Minibinder edits against a Snodgrassella helix-turn-helix transcriptional regulator

The target was a helix-turn-helix transcriptional regulator from Snodgrassella.

Target sequence: MTNKNKTKDNTILAMRAQRTLKDLGVNLLIPQDSKQWKSFICNLRVNLLGLSAEEFWEILGLSRSSGVKYESSDRSYSRQPNRKLMLLIAKSFNLSWEPLNQVFD

Starting binder sequence: PSKEELAAEMAKEVVRKLAEIFGVDSDNVEAGILKVKGIDINVMPSGSQVVVVVKTPKGKKAKQFDAPQDLDKAVEFAKKIVEEN

The predicted pose of the binder on its target:
């Protein structure tokens, strides 16, 4: 069972991360090309948010060890992010994501 | 080339131009990273735009630029921040 204090800390970290992006004044778009998703995640975590792997992935409900595979380009150790993960990232950090069919619904 | 490909190429070119301006080697053009005297410049594509992040001792500044037409503006944004520090 998830520790209640740990869950509250992750919510606070998520809100702080959203505030960081807002204060920087950037409106990030998740790339449509899935080959760019790994680098996008790493850039978001390290360069924009300044979060440790543990902090970032626990905000998303994943362990550090599971999450770092999504950032790795090492073929034997990596896992390709999928659409569900990118949607979760977008929701958690209040990012924009416009799929290929970006016409008004 | 797609809008996202143009943004990725612009991000690399911004790093190359800044490295030339400041006379430093860019070890990580593909990663979009450049270091100039304790100032970190990170350039990443985002959709059809490029985000430039400059980390100084005073704090972090960032701005988005349209690709490819805003290449010079992106370079100038980072250049000014470095020169003011």
């Amino acid at each position: 069972m998830t520790n209640k204090n740990k869950t509250k800390d992750n919510t606070i970290l998520a809100m702080r991360a959203q505030r960081t992006l807002k204060d920087l004044g950037v409106n990030l778009l998740i790339p449509q090309d899935s080959k760019q998703w790994k680098s996008f995640i790493c850039n978001l975590r390290v360069n924009l948010l300044g979060l440790s792997a543990e902090e970032f992935w626990e905000i998303l409900g994943l362990s550090r060890s599971s999450g770092v595979k999504y950032e790795s380009s090492d073929r034997s150790y990596s896992r390709q992010p999928n659409r569900k993960l990118m949607l979760l990232i977008a929701k958690s950090f209040n990012l924009s994501w416009e799929p290929l069919n970006q016409v008004f619904d | 080339p797609s809008k996202e490909e143009l943004a990725a190429e612009m991000a690399k070119e911004v790093v190359r131009k800044l490295a030339e301006i400041f006379g430093v080697d860019s070890d990580n053009v593909e990663a979009g990273i450049l270091k100039v005297k304790g100032i970190d410049i990170n350039v990443m594509p985002s959709g059809s735009q490029v985000v430039v992040v400059v980390k100084t001792p005073k704090g972090k500044k960032a701005k988005q630029f349209d690709a490819p037409q805003d290449l010079d503006k992106a370079v100038e944004f980072a250049k000014k921040i470095v020169e003011e520090n």

All structures and binding outcomes described here were computed, not measured in experiments.

Design 1 applied Val51Leu + Ala62Arg to the starting binder, the initial template. Val51, on strand 3, had grazed target Val26 and Leu28, and Ala62, on strand 4, had rested against target Leu24. The design ranked far lower and could not be placed reliably on the target. Extra bulk or charge may have disturbed this nonpolar patch, but neither edit was tested alone.

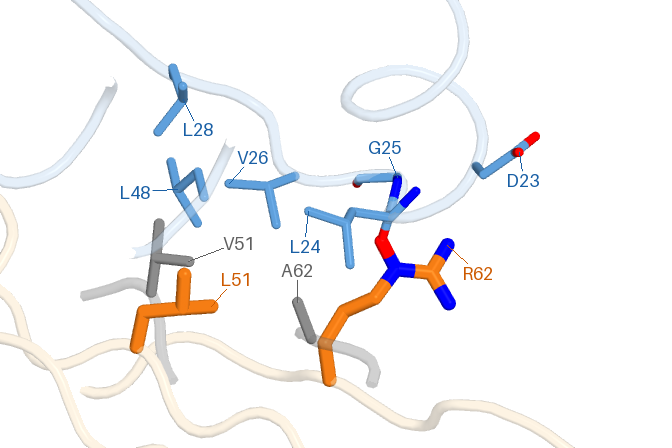
Val51Leu + Ala62Arg near target Leu24, Val26 and Leu28, with old side chains in gray, new ones in orange and target residues in blue. These views use one predicted model apiece and draw its polar contacts as dashes; the text goes by what most predictions agree on, which may be fewer bonds.

Design 2 made Ser46Phe on strand 2, where the serine had hydrogen-bonded to the backbone of target Leu29. The edit was predicted to be tolerated, ranking about level, and was not kept. The ring lay against target Leu28, Phe40, Asn43, Leu44 and Leu48, but the binder shifted and its Glu4 lost hydrogen bonds to the backbone of target Gln32 and Asp33. Gains and losses probably cancelled.

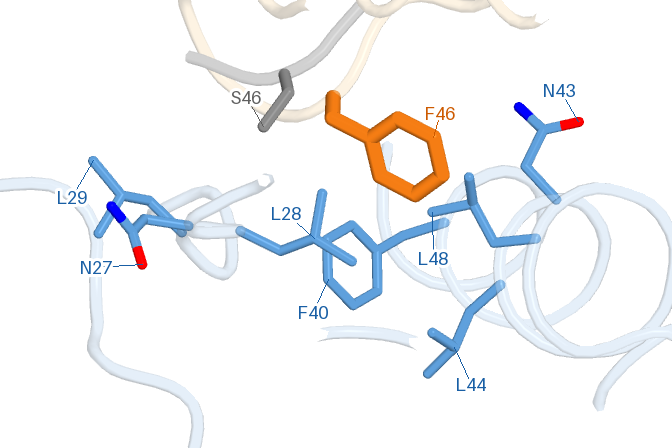
Ser46Phe with target Leu28, Leu29, Phe40, Asn43, Leu44 and Leu48.

Design 3 carried Asp66Asn, at a strand 4 position with no lasting target contact. It ranked about the same, and the template stayed. Asparagine made no steady contact either, so removing the charge seemed to matter little here.

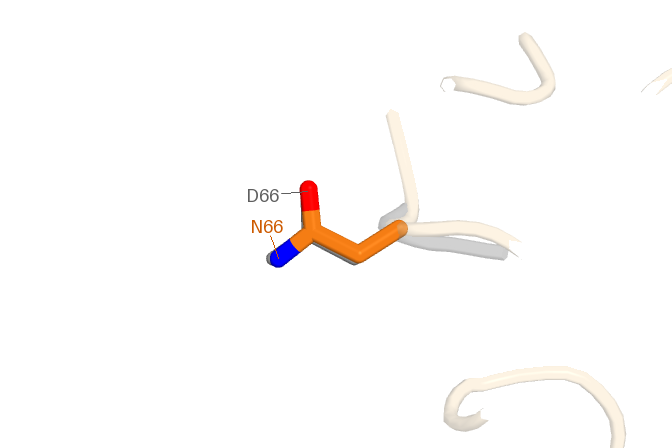
Asp66Asn, with no target residue close enough to draw.

Design 4 made Val51Ile, replacing the valine that lightly touched target Val26 and Leu28. It ranked higher and became the template. Isoleucine packed against both residues, suggesting that its extra carbon filled a gap while preserving the beta-branched shape that suits a strand. Binder Ser46 gained a hydrogen bond to the backbone of target Asn27, while binder Met44 left target Phe40.

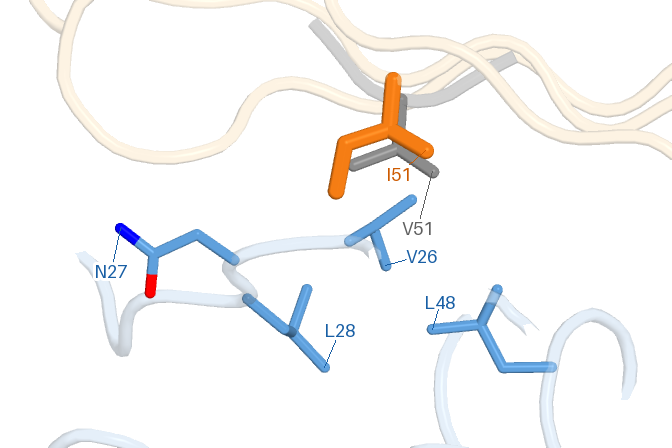
Val51Ile beside target Val26, Asn27, Leu28 and Leu48.

Design 5 combined Ala8Glu + Met44His. Ala8, on helix 1, had no steady target contact, while Met44, on strand 2, lay against target Asn43 and Leu48. The pair came out ahead in the prediction, and both edits were carried forward. Glu8 only brushed target Gln36, and His44 packed against target Asn43. The binder shifted, trading hydrogen bonds made by its Glu4 and Ser46 for new ones from the Gly47 backbone to target Gln36 and from Ser48 to target Glu98. This new seating may explain the gain, though the comparison could not credit either edit alone.

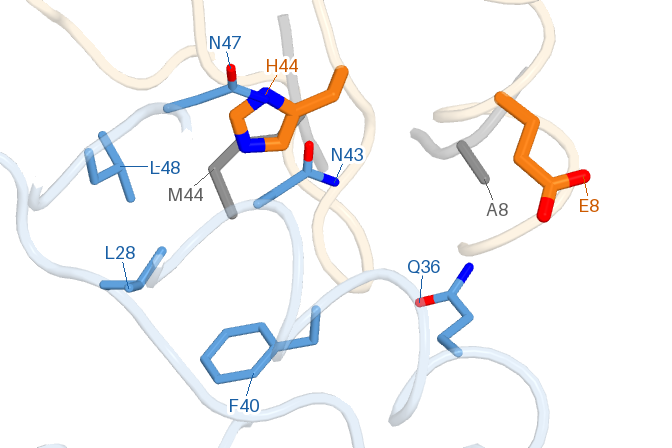
Ala8Glu + Met44His with target Gln36, Phe40, Asn43 and Leu48.

Design 6 introduced Ser46Leu + Gln64Thr. Ser46 now only skimmed target Leu28, Leu29, Gln36 and Phe40. Gln64, on strand 4, packed against target Val26 and Asn27 and hydrogen-bonded to the latter's backbone. The design ranked far worse, with no dependable pose. Threonine may have been unable to make that bond, or leucine may have crowded the interface.

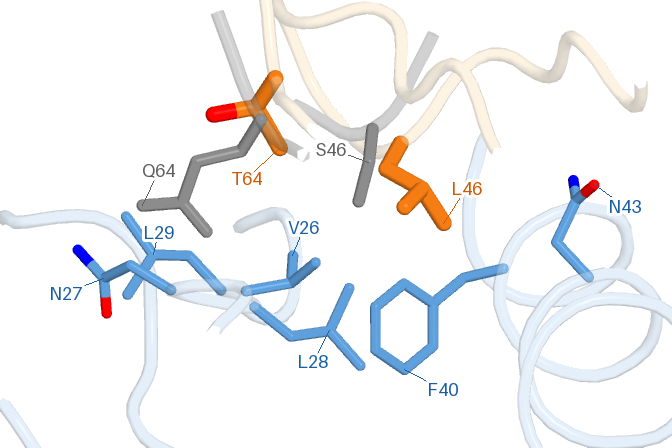
Ser46Leu + Gln64Thr near target Val26, Asn27, Leu28, Leu29 and Phe40.

Design 7 contained Leu6Tyr + Asn42Gln. Leu6, on helix 1, made no lasting target contact, whereas Asn42, on strand 2, both touched and hydrogen-bonded to target Asn47. Together the edits were predicted to be severely damaging, and no trustworthy complex emerged. The longer glutamine might have overshot its partner, although tyrosine could also have disturbed the binder's helix.

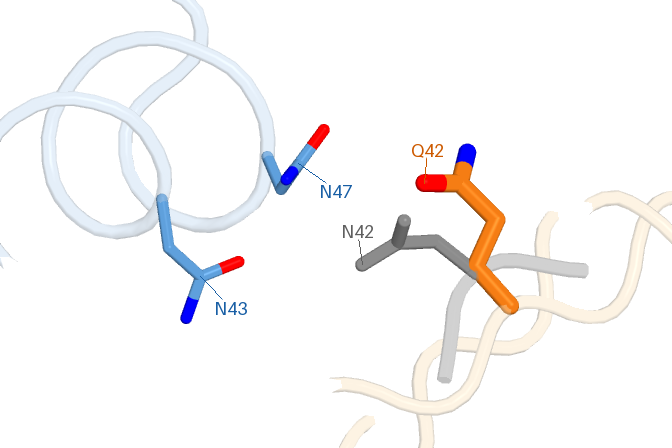
Asn42Gln with target Asn43 and Asn47.

Design 8 made Lys61Ile + Pro68Asn. Lys61, on strand 4, grazed target Leu24, and Pro68 sat in a loop without steady target contact. The design ranked lower and was dropped. Neither new residue engaged the target, so the contacts did not explain the loss.

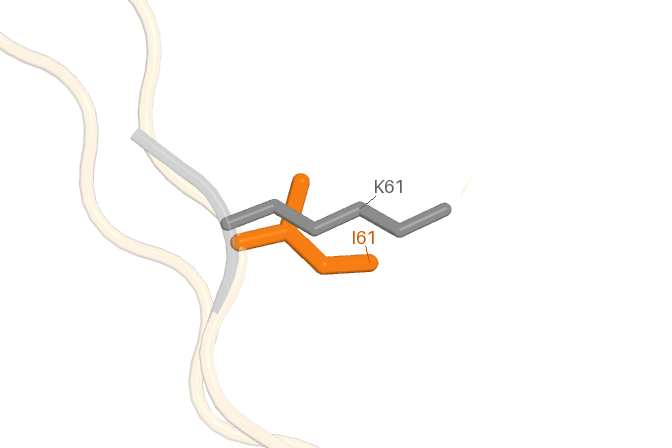
Lys61Ile, with no target residue near enough to show.

Design 9 made Gln64Asp, replacing the glutamine that lay against target Val26 and Asn27 and bonded to the Asn27 backbone. It came out far behind in the prediction and had no reliable pose. The added negative charge may have suited this template poorly, since binder Asp66 was two positions along the same strand.

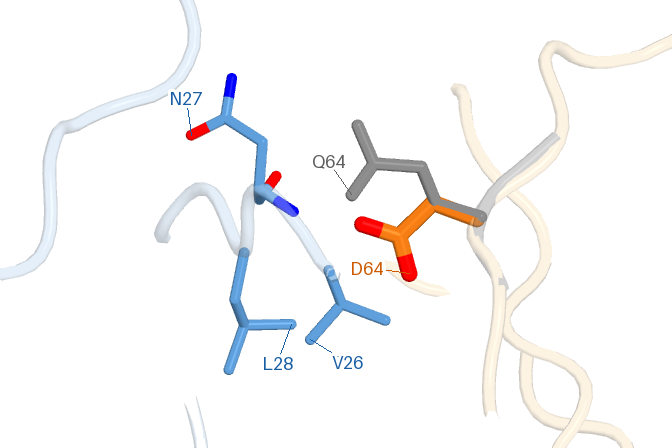
Gln64Asp laid onto the template's pose, with target Val26, Asn27 and Leu28.

Design 10 made His44Met, restoring methionine where histidine touched target Asn43. It ranked worse, so histidine stayed. Methionine reached target Leu28, Phe40, Asn43 and Leu48, but the binder shifted and lost the backbone hydrogen bonds from its Gly47 and Ser48 to target Gln36 and Glu98. Histidine apparently supported a seating worth more than the extra nonpolar contact.

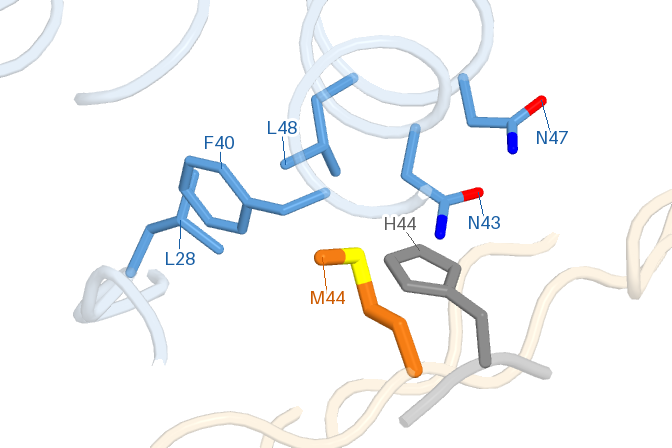
His44Met among target Leu28, Phe40, Asn43, Asn47 and Leu48.

Design 11 carried Asp66Leu, where the aspartate still had no steady target contact. It ranked far higher and became the template. Leucine had no such contact either, but binder His44 now also touched target Ser39, and binder Gln49 hydrogen-bonded to the backbone of target Asn27 and Leu29. The effect was presumably indirect, perhaps through better packing within the binder. Charge removal alone seemed insufficient, since asparagine had made little difference, albeit in an earlier template.

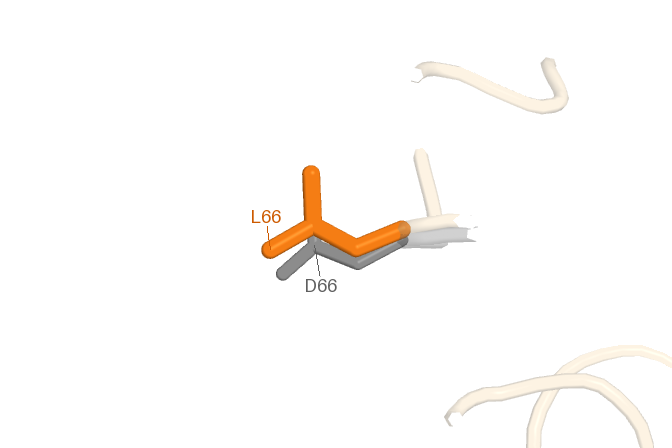
Asp66Leu, with no target residue within drawing range.

Design 12 repeated Gln64Asp, with the glutamine still against target Val26 and Asn27 and bonded to the Asn27 backbone. This time the edit was predicted to be advantageous, and it joined the template. Aspartate kept those contacts, and binder Ile51 gained packing against target Val26. Only Asp66Leu separated this design from design 9, so position 66 decided the response, plausibly because two aspartates on the same face of a strand repel each other.

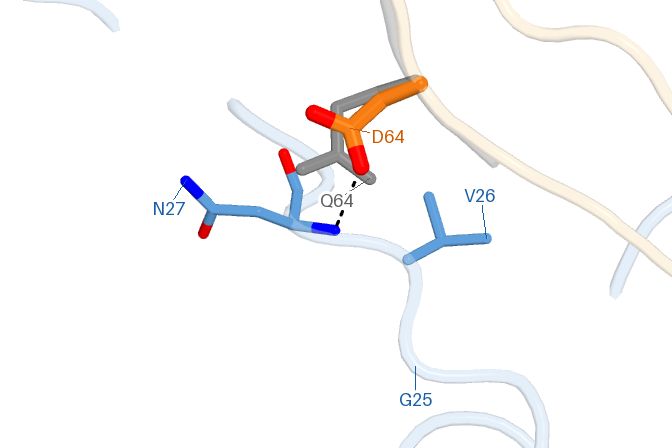
Gln64Asp beside target Gly25, Val26 and Asn27.

Design 13 repeated His44Met, with the histidine now resting on target Ser39 and Asn43. It came out behind in the prediction. Methionine touched target Asn43 and Asn47, but binder Asn42 lost its packing against target Asn47, and binder Val53 pulled away from target Asn47 and Leu48. Again, histidine seemed to help its neighbors stay engaged.

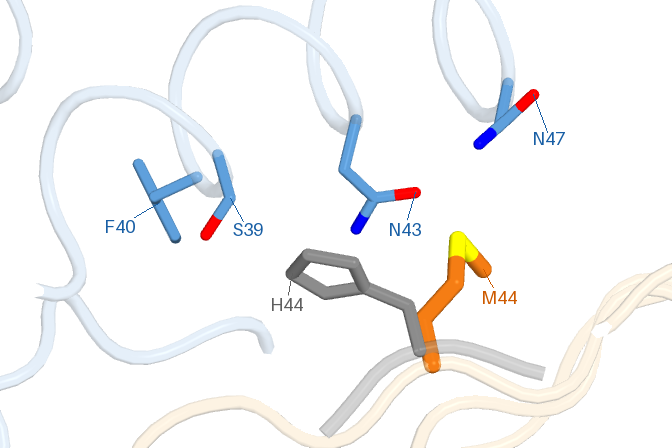
His44Met with target Ser39, Phe40, Asn43 and Asn47.

Design 14 combined His44Phe + Asp64Asn. His44 had touched target Ser39 and Asn43, and Asp64 had contacted target Val26 and Asn27. The design ranked far lower. Phe44 met target Asn43 and Leu48, while Asn64 kept the bond to the target Asn27 backbone but lost target Val26. Binder Asn42 lost its hydrogen bond to target Asn47, binder Val53 lost its packing, and binder Glu4 approached the like-charged target Glu98. These changes probably contributed, but could not be assigned to either edit.

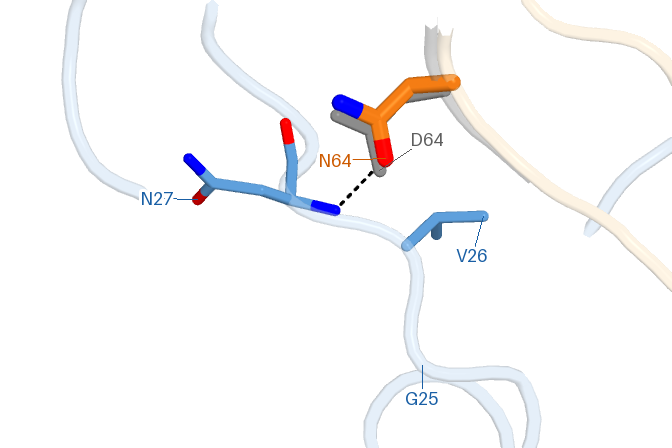
Asp64Asn near target Gly25, Val26 and Asn27.

Design 15 introduced Asn42His + Gln49Tyr. Asn42 had hydrogen-bonded to target Asn47, and Gln49, on strand 3, had bonded to the backbone of target Asn27 and Leu29 while leaning on the latter. The pair was predicted to be highly damaging, leaving the binder's placement uncertain. Rigid rings may have been unable to reproduce the bonds of one or both amides.

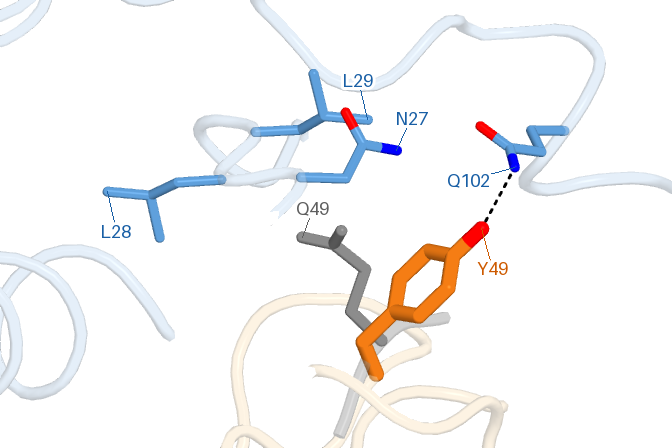
Gln49Tyr with target Asn27, Leu28, Leu29 and Gln102.

Design 16 made Gly47Arg in a binder loop, where the glycine backbone hydrogen-bonded to target Gln36. It ranked far worse and gave no credible pose. The loop may have needed glycine's flexibility, or lacked room for a long side chain.

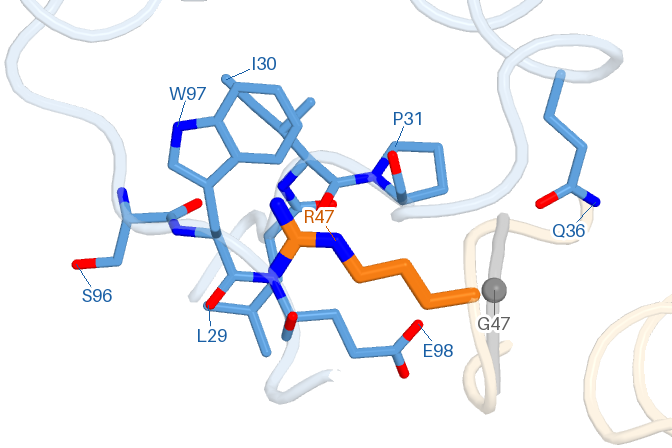
Gly47Arg laid onto the template's pose, near target Leu29, Pro31, Gln36, Trp97 and Glu98.

Design 17 contained Glu4Asp + Gln49Phe. Glu4, on helix 1, had packed against target Gln36 near the like-charged target Asp33, and Gln49 had bonded to the backbone of target Asn27 and Leu29. The design came out far behind in the prediction, with no dependable complex. Phenylalanine's side chain cannot form those bonds, a plausible cause, though shortening Glu4 may also have mattered.

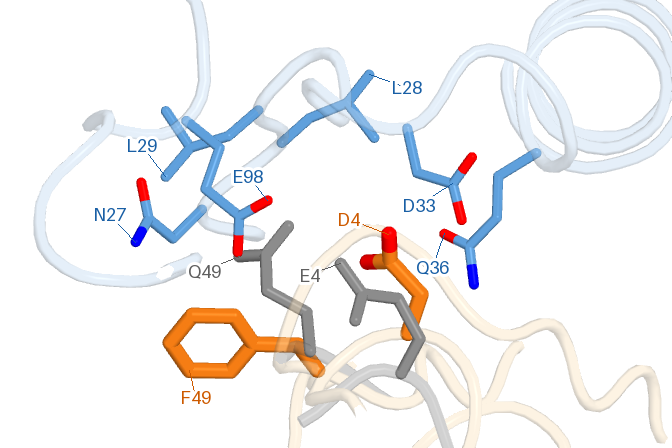
Glu4Asp + Gln49Phe with target Asn27, Leu29, Asp33, Gln36 and Glu98.

The best binder overall was design 12, carrying Ala8Glu + Met44His + Val51Ile + Gln64Asp + Asp66Leu. It ranked far higher than the starting binder, and its interface was predicted with confidence.

Final binder sequence: PSKEELAEEMAKEVVRKLAEIFGVDSDNVEAGILKVKGIDINVHPSGSQVIVVVKTPKGKKAKDFLAPQDLDKAVEFAKKIVEEN

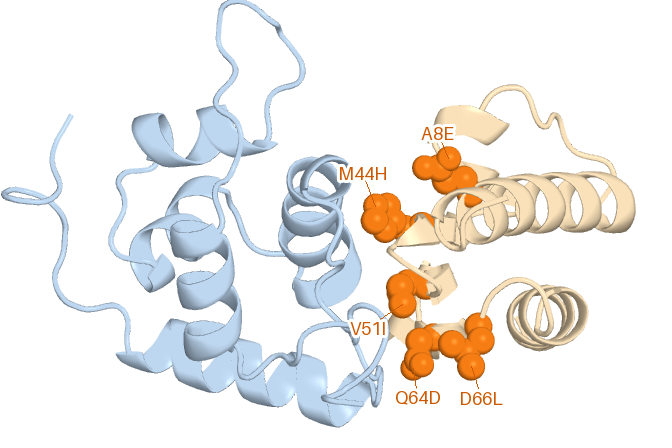
The whole final complex, with the target in pale blue, the binder in pale orange and side chains that differ from the start as orange spheres.

The predictions favored a binder that hydrogen-bonded to the target's loop backbone at Asn27 and Leu29 while covering the nonpolar side chains nearby. Binder Gln49 and Asp64 supplied the bonds, and Ile51 fitted target Val26 and Leu28 better than valine. Aspartate at binder position 64 was favored with leucine at 66, a residue that helped greatly without steady target contact. Against target Ser39, Asn43, Asn47 and Leu48, the preferred binder set was a short amide at 42, histidine rather than methionine at 44, and a compact nonpolar Val53. Binder Gly47 and Ser48 hydrogen-bonded to target Gln36 and Glu98. Two unedited binder lysines also took part, with Lys3 forming a salt bridge to target Glu98, and Lys60 touching target Leu24 and bonding to the backbone of target Asn47 and Leu48.

The predictions disfavored arginine at binder position 47 and aspartates at both 64 and 66. Aromatic residues at 44 or 49, larger residues at 42 and leucine at 51 also appeared in designs that ranked far lower, though always alongside another edit. Broader nonpolar contact at 44 or 46 brought no predicted gain when it cost hydrogen bonds elsewhere.